# A nanobody against a sigma-70 domain

The starting design is a nanobody that lies across the helices and an adjoining loop of an RNA polymerase sigma-70 domain-containing protein from Bacillaceae.

Target: MQSLNYEDQALWARWKEWKDPAAGDDLMRRYMPLVTYHVGRISIGLPKSVHKEDLISLGMLGLYDALEKFDPGRDLKFDTYASFRIRGAIIDGLRKEDWLPRTSREKKKK

Starting nanobody: QVQLVESGGGVVQTGDSLMLSCTVSGHVPNPNGVGWFRQTPRKQREFVAAIETYFGEPIYGNSVKGRFTVSRDNAKNMVYLRMNSLKPEDTAVYFCAVITFSDGDDDADGWAAYWGQGTQVTVSS

This is the structural model for those sequences.
Amino acid sequence: MQSLNYEDQALWARWKEWKDPAAGDDLMRRYMPLVTYHVGRISIGLPKSVHKEDLISLGMLGLYDALEKFDPGRDLKFDTYASFRIRGAIIDGLRKEDWLPRTSREKKKK
Amino acid sequence: QVQLVESGGGVVQTGDSLMLSCTVSGHVPNPNGVGWFRQTPRKQREFVAAIETYFGEPIYGNSVKGRFTVSRDNAKNMVYLRMNSLKPEDTAVYFCAVITFSDGDDDADGWAAYWGQGTQVTVSS
Repeated sequence: MQSLNYEDQALWARWKEWKDPAAGDDLMRRYMPLVTYHVGRISIGLPKSVHKEDLISLGMLGLYDALEKFDPGRDLKFDTYASFRIRGAIIDGLRKEDWLPRTSREKKKK
Repeated sequence: QVQLVESGGGVVQTGDSLMLSCTVSGHVPNPNGVGWFRQTPRKQREFVAAIETYFGEPIYGNSVKGRFTVSRDNAKNMVYLRMNSLKPEDTAVYFCAVITFSDGDDDADGWAAYWGQGTQVTVSS
């Protein structure tokens, strides 16, 4: 039927053309479930000392970067692009804190 | 330095299959994925497929989903793109890329990546 509803098209136009802060806020809220989804997946393998709030904050930075940089002409849905950036931001933050699980065999080989 | 070398491009007919290969060498800091983009002269570079680093999951652009398969051989430091059911619209220069979204990267294309030189794929009718 249709890939985007009318409200989505108008919201994206306000954000990309005019950098309307209210549109940015609405898009962040709309895609917040994507952040919590990726936090949930990544957190399964992490120690309990790693708080989900910290992961959510990292994921929200990734989502915001995705909103800033998304180009709908790239043959990719926003959900897919944002997932890549959200996951990337969370993983990069975890690497800086050295909290990622590591396989000692892979590390020792290199 | 990071080096990416694509191979396997060429001229094929509509409906054919083709496999691209990419050798990834050198040290890549904080990779978030590895995969393929493509570009035609009148369009911006578009996403084709990638394997994200943490879970190893394949990700596909809408126009290639179901027809293309991305895969990786870590022992050989290779990434592959198998392209089935090729169409004239798939004609492009295909670039291998290692994707990183590290702070401070300039990604005017919306992607921060290390790029290869590209390989031409031409699909004739």

Numbering is sequential along each chain, not by an antibody scheme. The nanobody's CDR2 and CDR3 surround the target's Phe84, while CDR3 and the framework meet the loop carrying the target's Arg74. All structures and changes in binding described here are predictions, not measurements. Each mutant is built on, and compared with, the best nanobody so far, called the baseline.

## CDR2 and the target's helices

With E52D+Y54S+I59L, predicted affinity falls. The shorter Asp52 keeps a salt bridge to the target's Arg87 but no longer reaches Phe84, and Ser54 gives up tyrosine's packing on the target's Ile42 and Ile91. Leu59 adds contact with the target's Thr80, apparently too little to compensate.

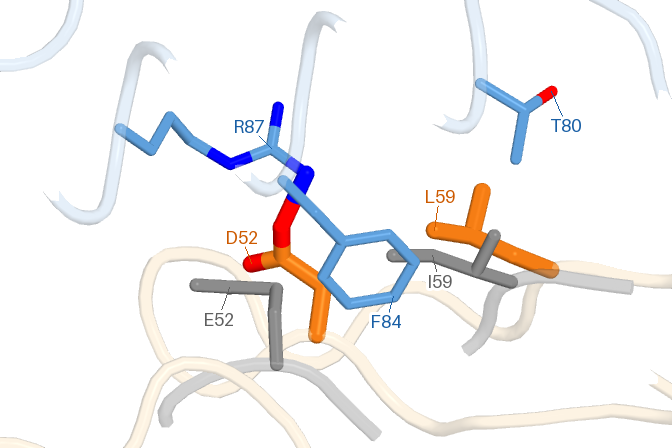
I59L and E52D beside the target's Thr80, Phe84 and Arg87, with old side chains gray, new ones orange and target residues blue. Throughout, dashed lines are the polar contacts of just the one model drawn; the description keeps to bonds found in a majority of the models.

G33R+F55D+D109E lowers predicted affinity sharply and leaves no reliable pose. Arginine may crowd the spot where Gly33 skims the target's Phe84. The mutant also removes a ring packed against the target's Arg41, Ile42 and Arg87, and lengthens an acid paired with Arg74.

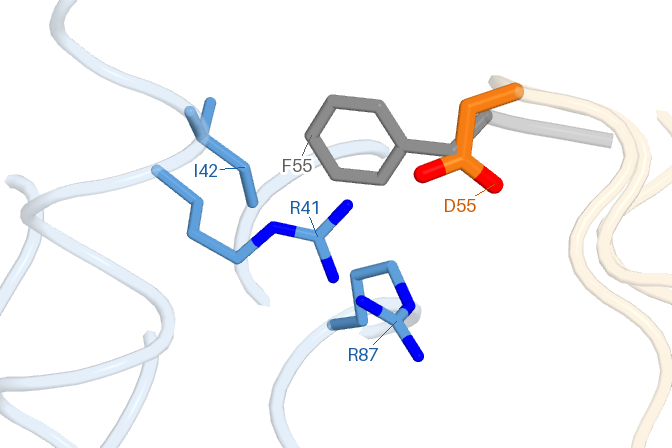
F55D laid onto the baseline pose, near the target's Arg41, Ile42 and Arg87.

F55N+I99L leaves predicted affinity essentially unchanged, and the baseline stands. Leu99 covers the target's Phe84 as isoleucine did. Asn55 only grazes the target's Arg87, and the binder's Glu57 loses its salt bridge to Arg41, so neither the ring nor that ion pair seems indispensable.

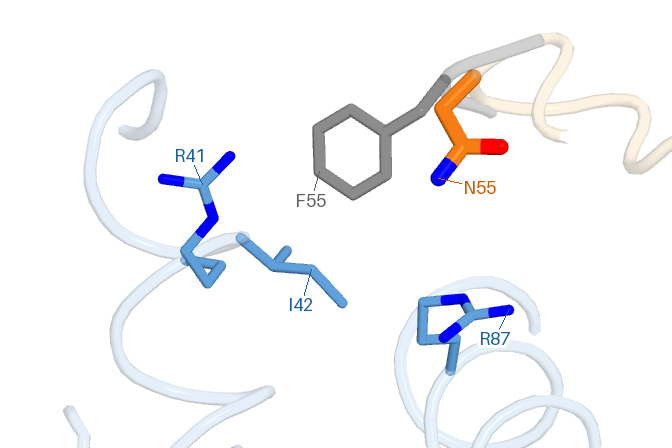
F55N with the target's Arg41, Ile42 and Arg87.

## CDR1 and CDR3

Predicted affinity falls for N32Y+D109N+A112S, and the pose shifts. Tyr32 turns glancing contacts into packing on the target's Phe84, Gly88 and Asp92, with a hydrogen bond to the last. Neutral Asn109, however, trades the salt bridge and backbone hydrogen bond to the target's Arg74 for contact with Leu76. Position 112 makes no steady contact.

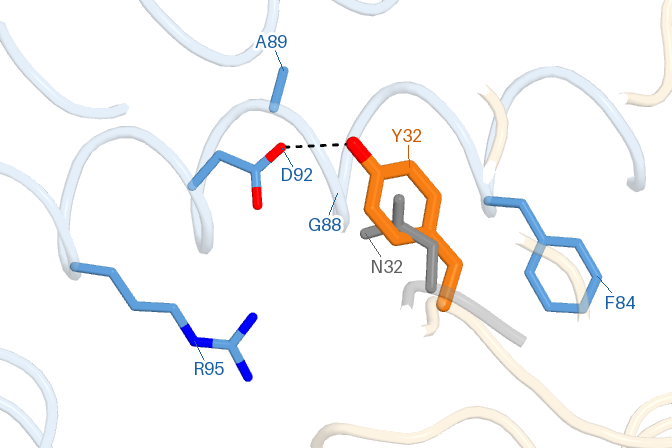
N32Y with the target's Phe84, Gly88, Asp92 and Arg95.

D103N+D109P+G110T brings a steep fall in predicted affinity, with no dependable pose. It removes the acids paired with the target's Lys96 and Arg74. Proline and branched threonine may also constrain the loop where Gly110's backbone bonds to the target's Tyr81 and Arg85.

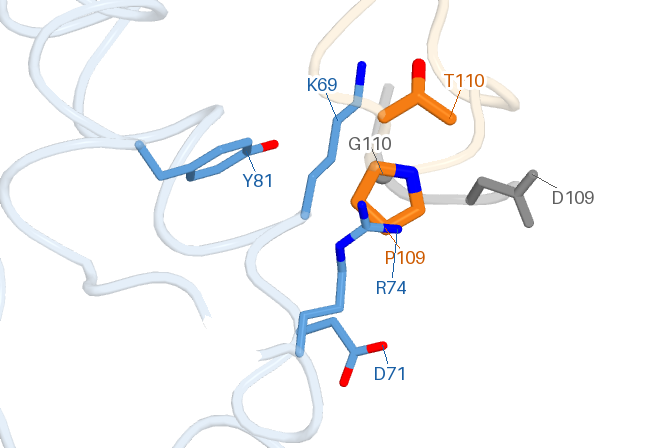
D109P and G110T near the target's Lys69, Asp71, Arg74 and Tyr81.

For G33R+F55I+F101G, predicted affinity again drops far, and no convincing complex forms. Glycine strips away the ring lying on the target's Phe84 and Arg85, while position 55 loses its ring and position 33 gains a bulky charge. Any of these could be responsible.

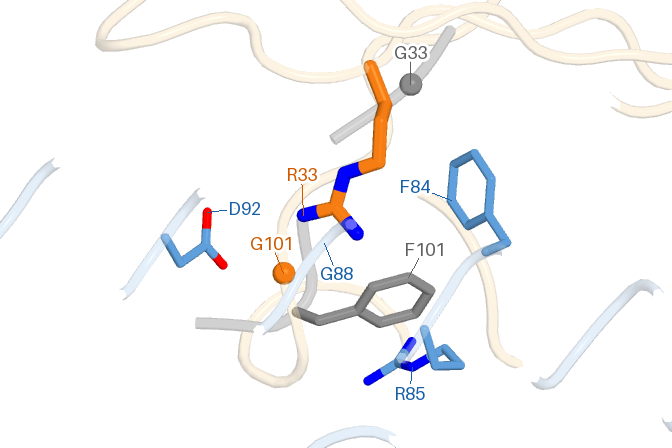
F101G and G33R near the target's Phe84, Arg85, Gly88 and Asp92.

F55T+I99V+F101I also sends predicted affinity far down, without a settled pose. All three side chains shrink, two of them against the target's Phe84. Short, branched residues plausibly cannot cover the same surface.

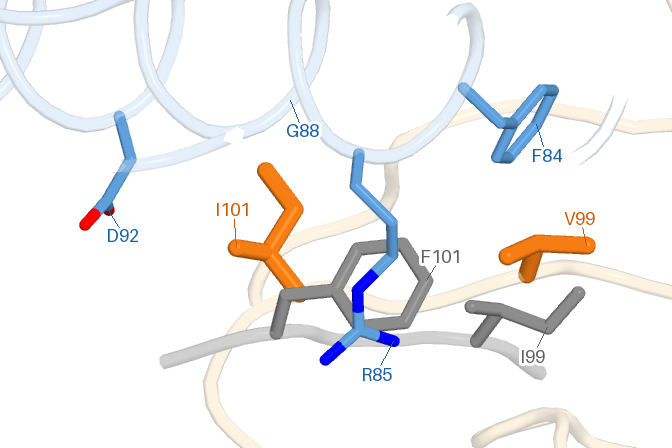
F101I and I99V near the target's Phe84, Arg85, Gly88 and Asp92.

## The Phe84 patch and the Arg74 loop

Under E52P+Y54S+I59G, predicted affinity holds about level, so the baseline remains. Pro52 packs on the target's Phe84 and Arg87 without a salt bridge, while Ser54 and Gly59 largely lose contact. Elsewhere, the binder's Glu46 moves away from the like-charged target Asp75, which may offset these losses.

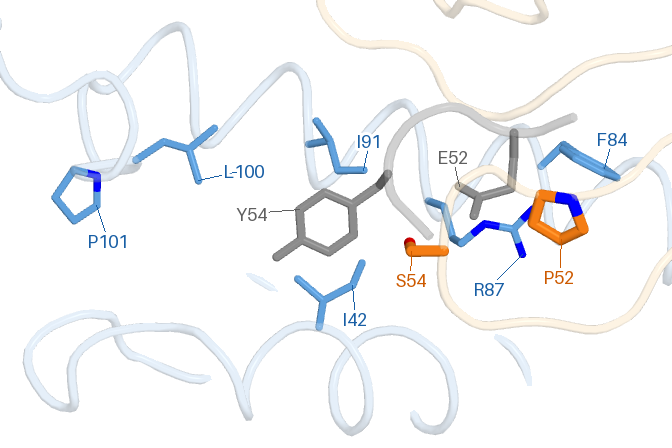
E52P and Y54S with the target's Ile42, Phe84, Arg87 and Ile91.

I59L+S102G+W111D makes predicted affinity fall heavily. Leu59 still meets the target's Phe84, and position 102 had little contact to lose. The likeliest cause is at 111, where tryptophan spanned the target's Leu76, Tyr81 and Phe84. Aspartate, poorly suited to that nonpolar surface, merely brushes Arg74 in a shifted pose.

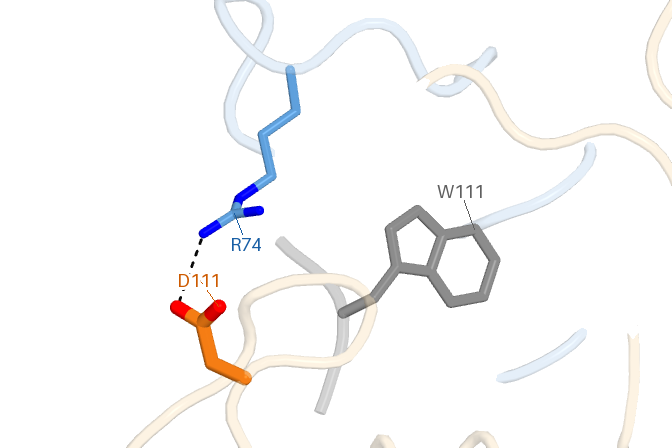
W111D near the target's Arg74, with the old binder laid onto the new pose.

With E57W+G110M, predicted affinity rises, and this mutant becomes the baseline. Trp57 replaces a salt bridge with packing on the target's Arg41 and Arg87, whose flat charged groups and long stems suit an aromatic ring. Met110 keeps the backbone hydrogen bond to the target's Tyr81 and extends a side chain against Phe70, Asp71, Arg74 and Tyr81. Together they seem to outweigh some lost contacts at binder positions 54, 55 and 109.

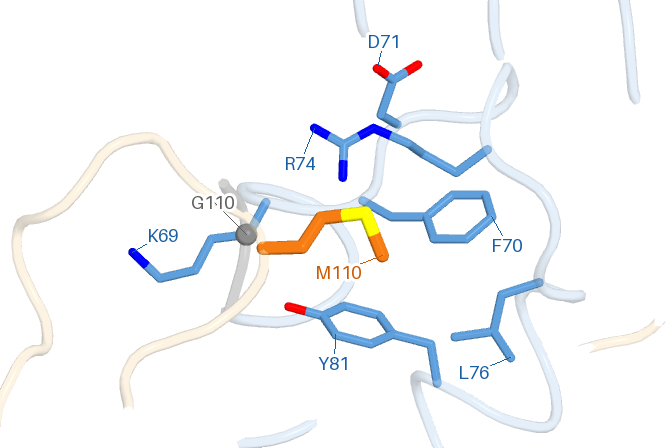
G110M among the target's Phe70, Asp71, Arg74 and Tyr81.

I59F+A108D+D109N raises predicted affinity further and is carried forward. Phe59 spreads across the target's Thr80, Ser83 and Phe84, where isoleucine packed only on Phe84. Asn109 surrenders the salt bridge to the target's Arg74, but Asp108 takes it over. That replacement was absent from the earlier mutant containing D109N.

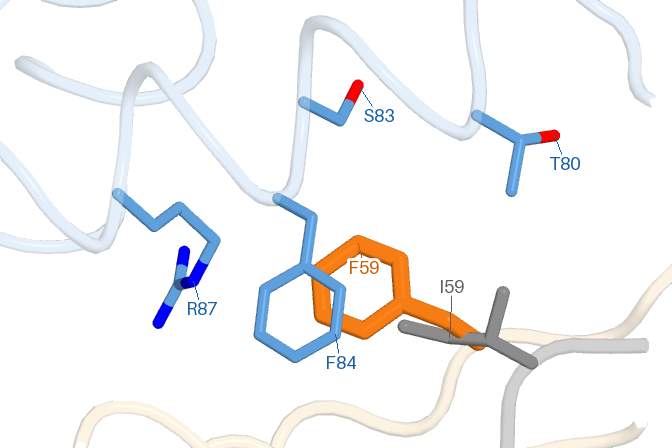
I59F against the target's Thr80, Ser83, Phe84 and Arg87.

## The helical face from Ser83 to Arg95

Predicted affinity plunges with P31T+F59L+F101M, and no trustworthy pose emerges. The mutant removes two rings bordering the target's Phe84, along with the proline whose backbone bonds to Arg95. Leucine and methionine are nonpolar too, so shape may matter here.

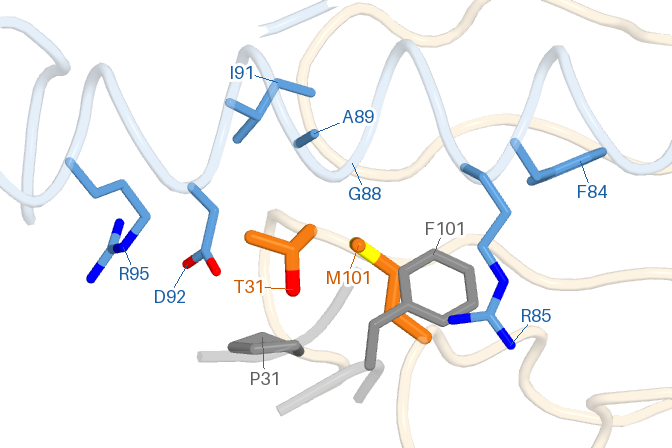
F101M and P31T near the target's Phe84, Arg85, Gly88 and Arg95.

F55L+I99L+A112S lifts predicted affinity and sets a new baseline. The substituted positions explain little: Leu55 still packs on the target's Ile42 and Ile91, Leu99 on Phe84, and Ser112 makes no steady contact. Subtle reseating may help, since the binder's Asn32, Tyr54 and Phe101 gain packing on the target's Phe84, Arg95 and Ile91 respectively, although CDR1 loses hydrogen bonds.

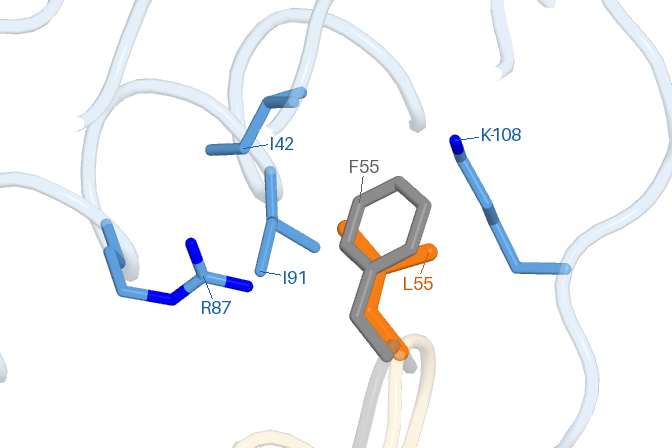
F55L beside the target's Ile42, Arg87 and Ile91.

F59L+N109D causes a large fall in predicted affinity. Leu59 touches the same target residues as phenylalanine, Ser83, Phe84 and Arg87, and Asp109 regains a salt bridge to Arg74. These contacts do not explain the loss, but the pose shifts, and the binder's Gln44 loses its hydrogen bond to Arg74.

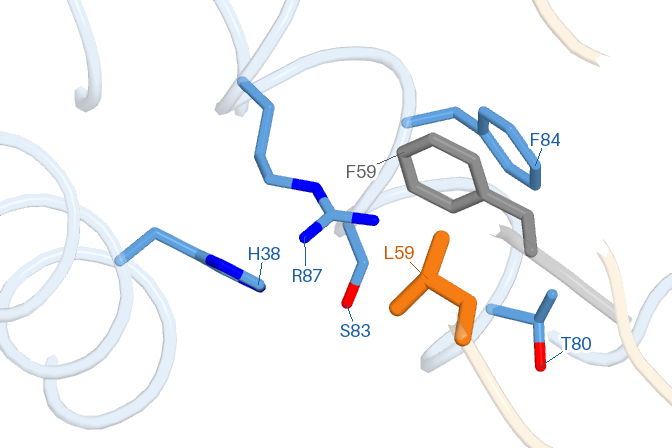
F59L with the target's Thr80, Ser83, Phe84 and Arg87.

## The Tyr81 patch and the flanks of the interface

With N30Y+N32H+M110N, predicted affinity drops steeply and the binder moves. Short, polar Asn110 only skims the target's Arg74, forfeiting methionine's broad packing and the backbone bond to Tyr81. His32 loses the packing on the target's Phe84, and Tyr30 makes only glancing contacts.

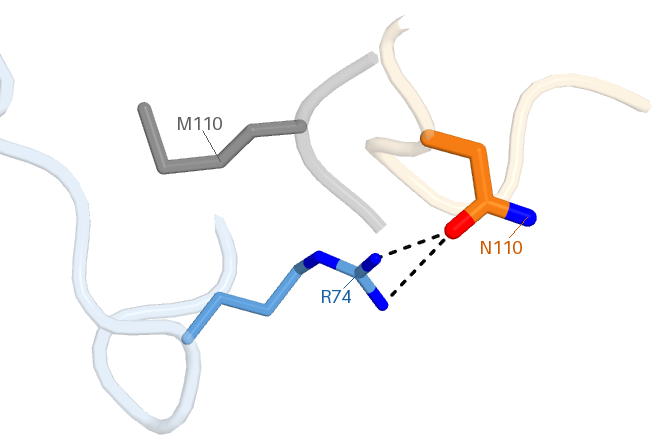
M110N near the target's Arg74, with the old binder laid onto the new pose.

F59Y+M110A lowers predicted affinity greatly, leaving the pose uncertain. Alanine is too short to fill methionine's place between the target's Phe70 and Tyr81, and tyrosine adds a hydroxyl that may fit poorly near Ser83 and Arg87. Their effects cannot be separated.

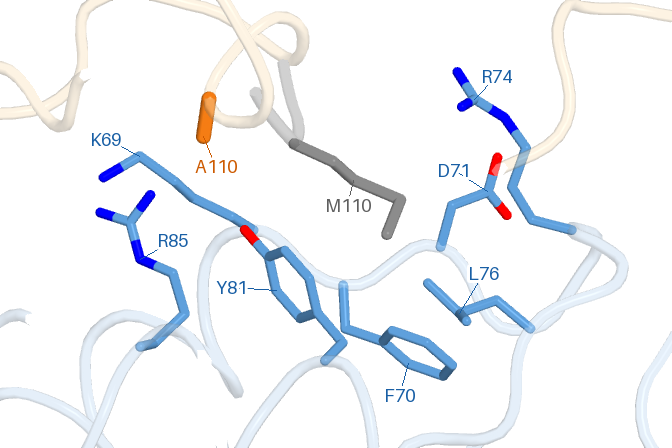
M110A laid onto the baseline pose, near the target's Phe70, Asp71, Arg74 and Tyr81.

T53S+L55M produces a large fall in predicted affinity. Met55 keeps the target's Ile42 but loses Ile91, and Ser53 just brushes Arg95. The pose shifts, drawing the binder's Phe101 off Ile91 and Arg95, which suggests that these conservative substitutions unsettle neighboring loops.

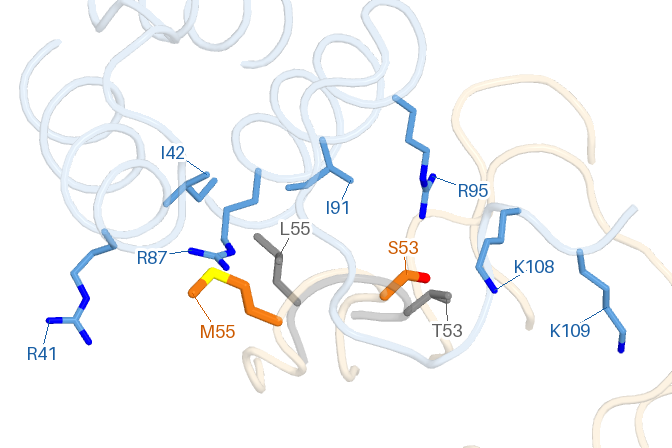
L55M and T53S near the target's Ile42, Arg87, Ile91 and Arg95.

For E52L+F101K, predicted affinity falls sharply, with no credible pose. Leucine cannot keep the salt bridge to the target's Arg87. Lysine replaces a ring packed on the target's Gly88, Ile91, Asp92 and Arg95, and its charge may sit badly near Arg95.

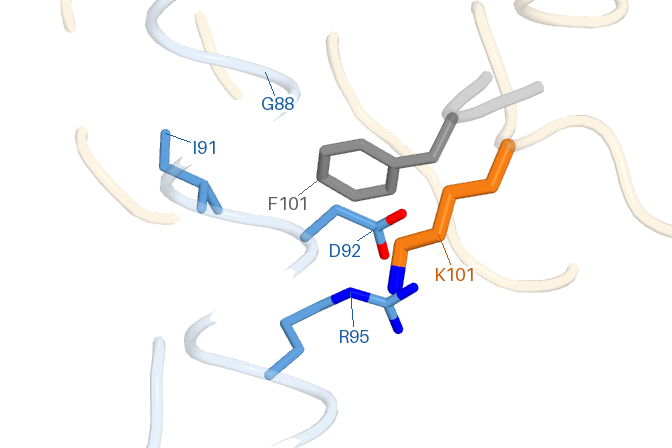
F101K laid onto the baseline pose, near the target's Gly88, Ile91, Asp92 and Arg95.

## The whole interface

The best design carries F55L+E57W+I59F+I99L+A108D+D109N+G110M+A112S. Its predicted affinity is far above that of the start, and its interface is modelled with confidence.

Final nanobody: QVQLVESGGGVVQTGDSLMLSCTVSGHVPNPNGVGWFRQTPRKQREFVAAIETYLGWPFYGNSVKGRFTVSRDNAKNMVYLRMNSLKPEDTAVYFCAVLTFSDGDDDDNMWSAYWGQGTQVTVSS

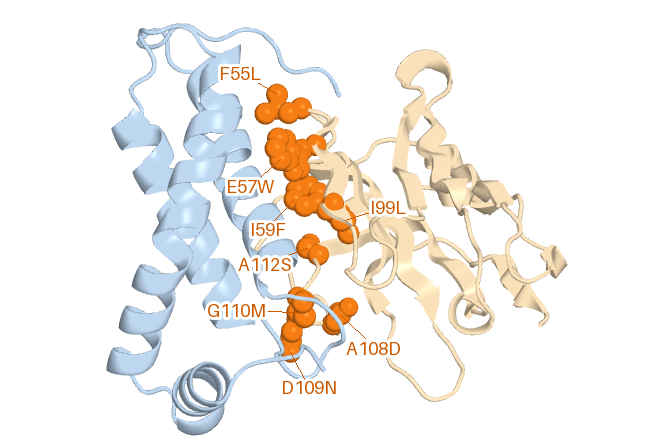
The final complex, with the target pale blue, the binder pale orange and side chains that differ from the start as orange spheres.

The predictions favor broad nonpolar coverage of the target's Phe84, here by the binder's Phe59, Leu99 and Trp111, the last also spanning Leu76 and Tyr81. They favor an aromatic ring at binder position 101 over the target's Gly88 and Ile91, tryptophan at 57 against Tyr37, His38, Arg41 and Arg87, and a long nonpolar side chain at 110 between Phe70 and Tyr81. Leucine at 55 suits the target's Ile42 and Ile91.

Acids complement this packing: the binder's Asp108 pairs with the target's Arg74, and Glu52 with Arg87, though the latter bridge can be dispensable. The predictions argue against replacing Phe101 or Trp111, shortening Met110, exchanging Phe59 for leucine or placing arginine at 33. Every substitution was tested alongside others, so these preferences remain inferences.